A leucine near the start of a helix, with both side chain and backbone within a binder's reach, marks this site on the BolA-like protein from Bdelloidea. From there the surface runs along the helix and across to a neighboring strand.

The target sequence is: MEINKDSIEKKLRDEFEPIYLHVEDFSGGCGLKFDTTIVSKKFEGKPLLARQRLVNDLLKNEMTEIHALTQKTYTPDEWEKKQQKTMTNPECETKTTSACTGDCGNNKK

The starting binder, a 67-residue helical miniprotein, is: SNRLVYEIQQQDMDEILNSPKKFYAFIAKIDRAKERLKGDDNYELYKEQLDDLRDEVIEQYEKIINQ

Modelled complex:
């Protein structure tokens, strides 16, 4: 079996049934390199280290040929919170009133 | 590079949290791996992954000592 983005994605999908999966192939002249993000309910109740061990166990044969593999493993709840953290600047809440009345960024130095 | 991160990922959370000595040894292992990986083109990706592990282990250990 050839080791590439598609084969790694297939194994991860089959094993973890993720609600979100991203595998980026950034292999260059230095061998096979992948960055993976996996969001799966099967990670619930597991510490991050255990999740990463499960992925490494699944890909153990591939790891002998992959030069670099990084992984980010989330439960759906953790993924949602991570997306909300990016969006915790409530979209309209702070821009409409106080910033425009005075000392917003165009005040003197 | 991949081997250093792989070896860290094979360790057991229950063993790491078993004692202060094992906890600090694991943190030191992560920090040493980060230093060794600074020359790697993929350092930022490895650093992010190792920092996430480090943060989780610290968080779990703090829960234990605060109970």
């Amino acid at each position: 079996m050839e080791i590439n983005k598609d084969s790694i994605e297939k194994k991860l999908r089959d094993e973890f049934e993720p609600i979100y999966l991203h595998v980026e192939d950034f292999s260059g002249g230095c061998g096979l390199k992948f960055d993976t993000t996996i969001v799966s309910k099967k990670f619930e109740g597991k510490p991050l280290l255990a999740r990463q061990r499960l992925v490494n166990d699944l890909l153990k044969n591939e790891m002998t040929e992959i030069h670099a593999l990084t992984q980010k493993t989330y439960t759906p709840d953790e993924w949602e919170k991570k997306q909300q953290k990016t969006m915790t600047n409530p979209e309209c809440e702070t821009k409409t009133t106080s910033a425009c009345t005075g000392d917003c960024g165009n005040n003197k130095k | 590079s991949n081997r250093l991160v792989y070896e860290i990922q094979q360790q057991d959370m229950d063993e790491i949290l078993n004692s202060p000595k094992k906890f600090y040894a694991f943190i030191a292992k992560i920090d040493r791996a980060k230093e060794r990986l600074k020359g790697d083109d993929n350092y930022e990706l490895y650093k992010e992954q190792l920092d996430d592990l480090r943060d989780e282990v610290i968080e779990q250990y703090e829960k234990i000592i605060n109970q």

The binder's fourth helix lies against that leucine, target L48, and reaches the strand at T70 to K72, while its first helix meets target Q52, N56 and M63. All structures and effects on binding described here are computed, with none measured experimentally.

The first mutant, N2F, leaves predicted affinity about the same, and the parent sequence stands. In the first helix, asparagine hydrogen bonds to the backbone of target I66 and touches H67 and A68. Phenylalanine gives up the bond but adds M63 and L69, plausibly an even trade.

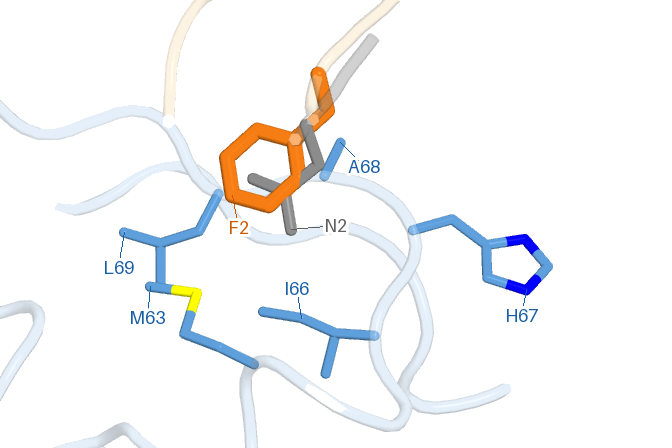
N2F beside target M63 and I66 to L69, with the old side chain gray, the new one orange and target residues blue. Only one of the repeated predictions is pictured each time, with dashes for its possible hydrogen bonds; a bond that most other predictions lack is treated as absent in the text.

With D12I, predicted affinity is much lower, and the substitution is dropped. This loop aspartate only grazes target L49 and R53, yet the mutant cannot be placed reliably. Losing a negative charge near arginine may matter, but such sparse contacts do not explain so large an effect.

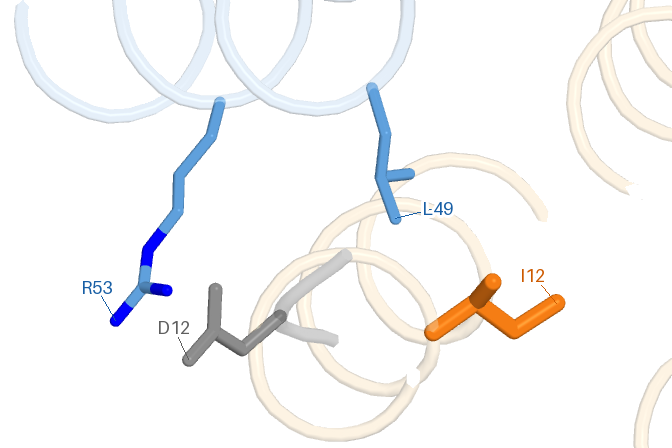
D12I laid onto the earlier pose, near target L49 and R53.

D12K with E48W is computed to be unfavorable. Lysine brings a positive charge against target R53, while tryptophan loses the glutamate's salt bridge to target K72 and finds no steady partner. Either electrostatic change could be responsible, and neither is kept.

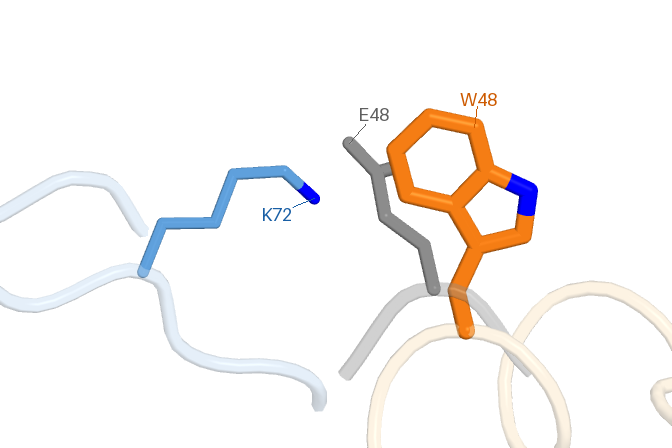
E48W and target K72.

Combining E48M and Q49H gives much lower predicted affinity. The parent sequence holds the target strand through the K72 salt bridge and a hydrogen bond from binder Q49 to the Q71 backbone. Replacing both polar anchors may be why no dependable pose emerges, and the pair is discarded.

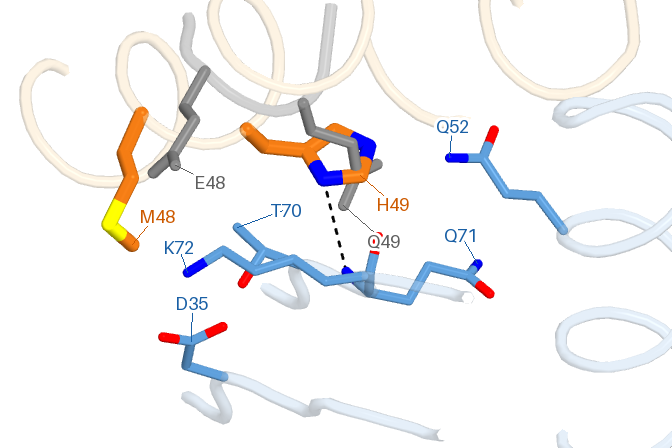
E48M and Q49H with target D35, Q52 and T70 to K72.

Predicted affinity is higher for E56D with V57M, which becomes the parent sequence. The shorter aspartate keeps the hydrogen bond to the target L48 backbone while withdrawing from P47. Methionine reaches target L49, where valine had no lasting contact. A better-fitting acid or extra hydrophobic packing could each contribute.

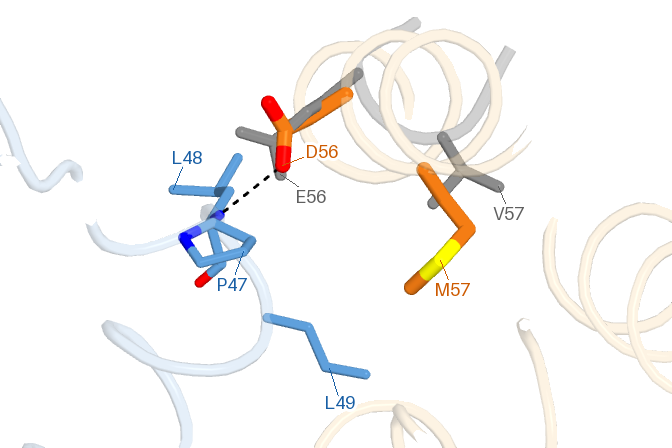
E56D and V57M beside target P47, L48 and L49.

The reversion D56E is computed to be unfavorable, so aspartate stays. Glutamate still bonds to the target L48 backbone and regains P47, but binder M57 loses L49. Side-chain length at position 56 therefore matters in this background, perhaps because the extra methylene shifts how the helix sits.

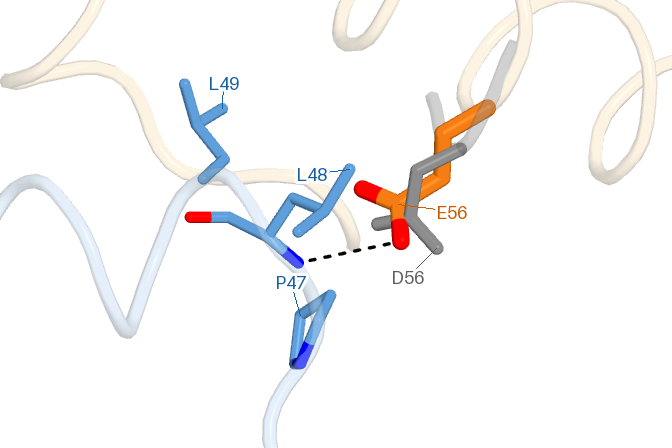
D56E beside target P47, L48 and L49.

Q9M with Q49I lowers predicted affinity sharply and is set aside. Methionine still touches target Q52 and N56, and isoleucine still touches T70, but the glutamines' hydrogen bonds to Q52, N56 and the Q71 backbone are gone. Covering polar groups without supplying partners is a likely cost, though the two positions cannot be separated here.

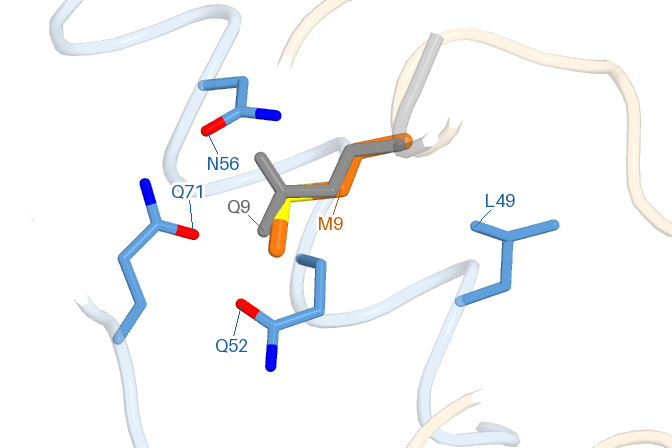
Q9M among target L49, Q52, N56 and Q71.

M13A is computed to be favorable and joins the parent sequence. In the second helix, alanine touches target P47 and L49 just as methionine does. Elsewhere, binder F26 gains target L49 and binder L53 gains Q52, suggesting that less bulk lets the neighboring helices settle onto the target.

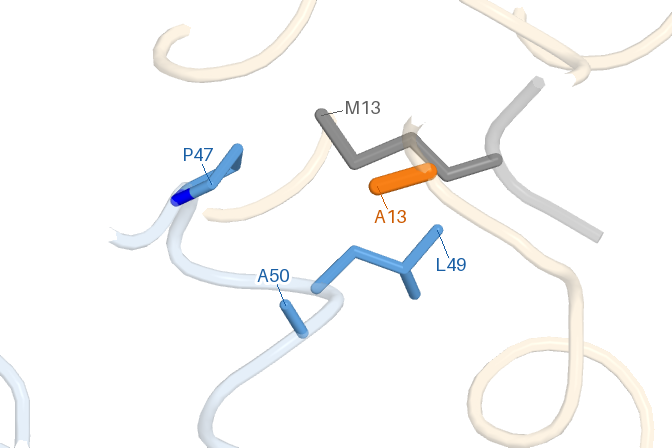
M13A with target P47, L49 and A50.

Q9I with M57V makes little difference to predicted affinity and is not retained. Isoleucine exchanges the glutamine's hydrogen bonds for packing along target Q52, R53 and N56, while valine loses L49. Binder Q49 picks up a hydrogen bond to Q52, which may compensate. The bonds from position 9 thus appear replaceable.

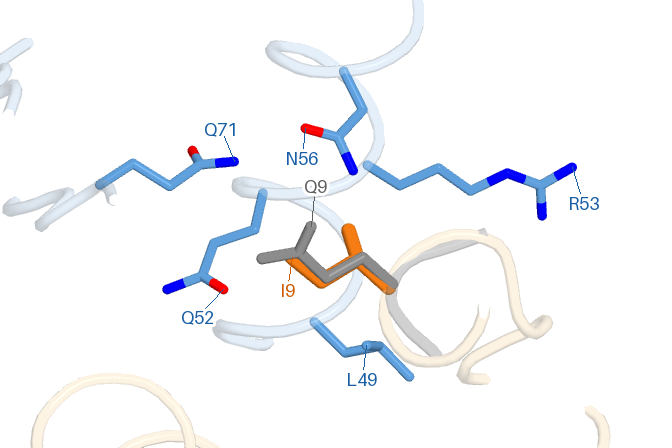
Q9I with target L49, Q52, R53, N56 and Q71.

For Q11R with M57G, predicted affinity is essentially unchanged, so the parent sequence remains. Either residue at loop position 11 only skims target L49 and R53. Glycine removes the methionine's contact with L49, another hint that this contact contributes little.

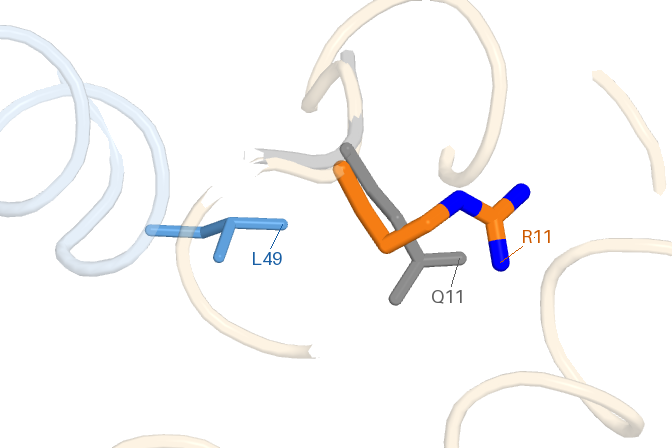
Q11R near target L49.

N42M with L53I is computed to be neutral and is not carried forward. Methionine brings a loosely engaged binder loop onto target A68, whereas the beta-branched isoleucine keeps Q52 but loses L48 and L49. A gain may offset a loss, or both effects may be small.

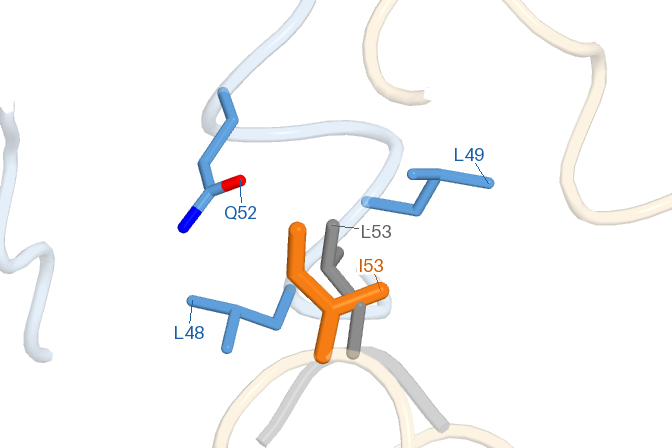
L53I facing target L48, L49 and Q52.

Predicted affinity is far lower with Q9I and L53R, and the pair is rejected. The parent's L53 nestles against target L48, L49 and Q52, while the mutant has no trustworthy placement. Since Q9I is tolerated alongside M57V, the likelier cause is a long, charged arginine at a largely hydrophobic patch.

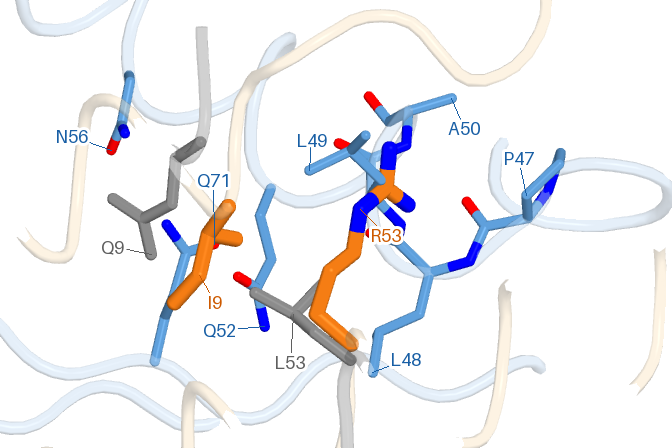
Q9I and L53R laid onto the earlier pose, with target residues including L48, L49, Q52 and N56.

Q11M with F26Y leaves predicted affinity level, and neither is adopted. Position 11 stays at the margin, and tyrosine in the binder's third helix rests on target L49 as phenylalanine does. The added hydroxyl seems to offer nothing to that leucine.

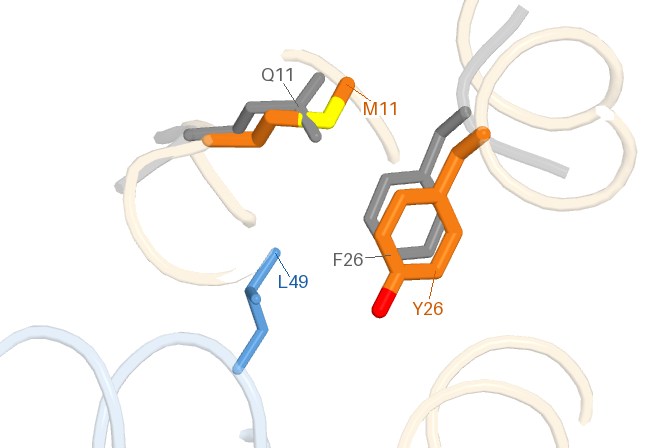
Binder Q11M and F26Y around target L49.

L17R with D56L is computed to be strongly unfavorable and goes no further. No reliable complex is obtained. Leucine cannot make the aspartate's hydrogen bond to the target L48 backbone, which is a plausible cause. However, arginine also introduces charge where binder L17 only brushes target P47, and it may share the blame.

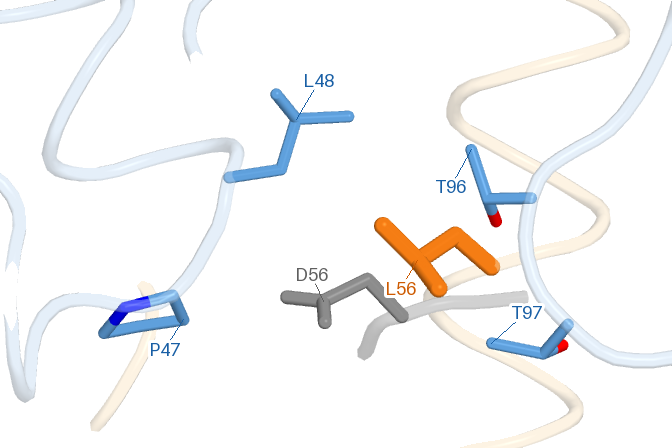
D56L with target P47, L48, T96 and T97.

N2F with L45K gives higher predicted affinity and becomes the parent sequence. Phenylalanine spreads over target M63, H67, A68 and L69, where asparagine by now scarcely reaches H67. Lysine keeps the leucine's contact with target T70, adds target F26 and forms a salt bridge to D35. The earlier neutral result for N2F points toward the lysine, but that background differs, so the credit remains uncertain.

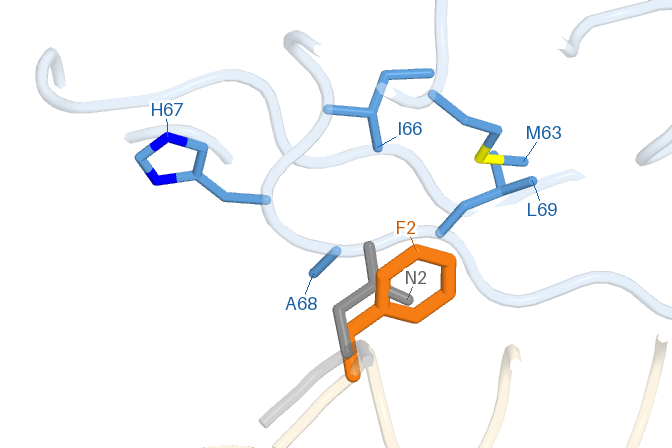
N2F with the old binder laid onto the new pose, beside target M63 and I66 to L69.

With F2V and D12I, predicted affinity is lower, and the parent sequence is kept. Valine retains target H67 and A68 but falls short of M63 and L69. Isoleucine leans on target R53 in place of the salt bridge that D12 now makes. Either loss could count, although every mutant replacing D12 fares worse than its parent.

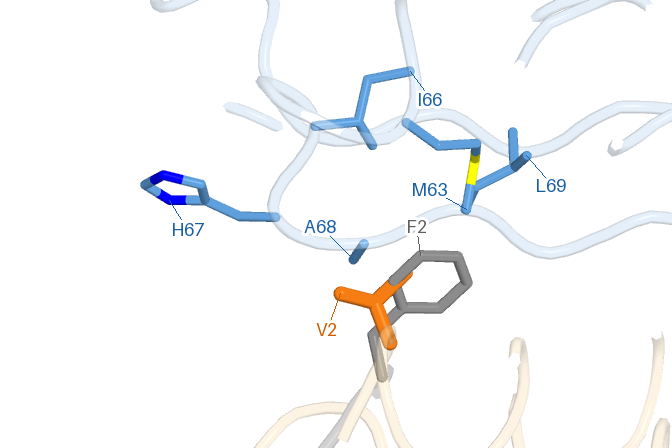
F2V beside target M63 and I66 to L69.

The best design overall carries N2F, M13A, L45K, E56D and V57M, and its predicted affinity is much higher than that of the start, with a confidently modelled interface.

Its sequence is: SFRLVYEIQQQDADEILNSPKKFYAFIAKIDRAKERLKGDDNYEKYKEQLDDLRDDMIEQYEKIINQ

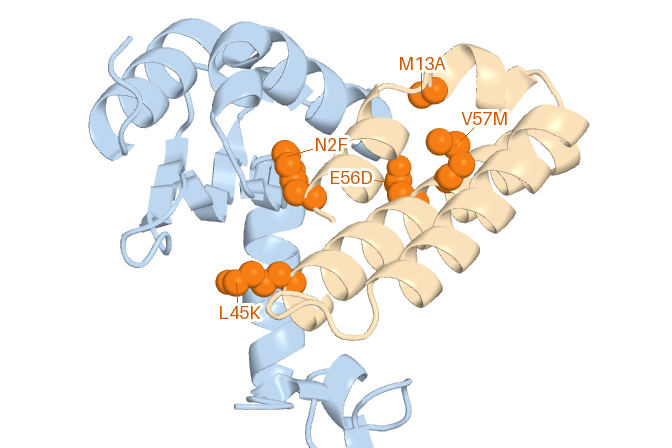
The final complex, with the target pale blue, the binder pale orange and side chains that differ from the start as orange spheres.

Against this target, the predictions favor a compact hydrophobic contact at target P47, L48 and L49, flanked by polar anchors. The binder covers that patch with a small alanine at 13, an aliphatic residue at 53 and an aromatic ring at 26. At 56, aspartate is preferred to glutamate for bonding to the target L48 backbone. Glutamine at 49 holds the target Q71 backbone, and binder D12, K45 and E48 complement the charges of target R53, D35 and K72, though most evidence for these comes from paired substitutions.

Binder positions 11 and 57 appear permissive, position 9 can take glutamine or isoleucine, and phenylalanine at 2 fits the surface around target M63 and L69 without a demonstrated benefit of its own. The predictions argue against removing the acid at 12, putting arginine at 53, or replacing the polar anchors at 48, 49 and 56 with hydrophobic side chains.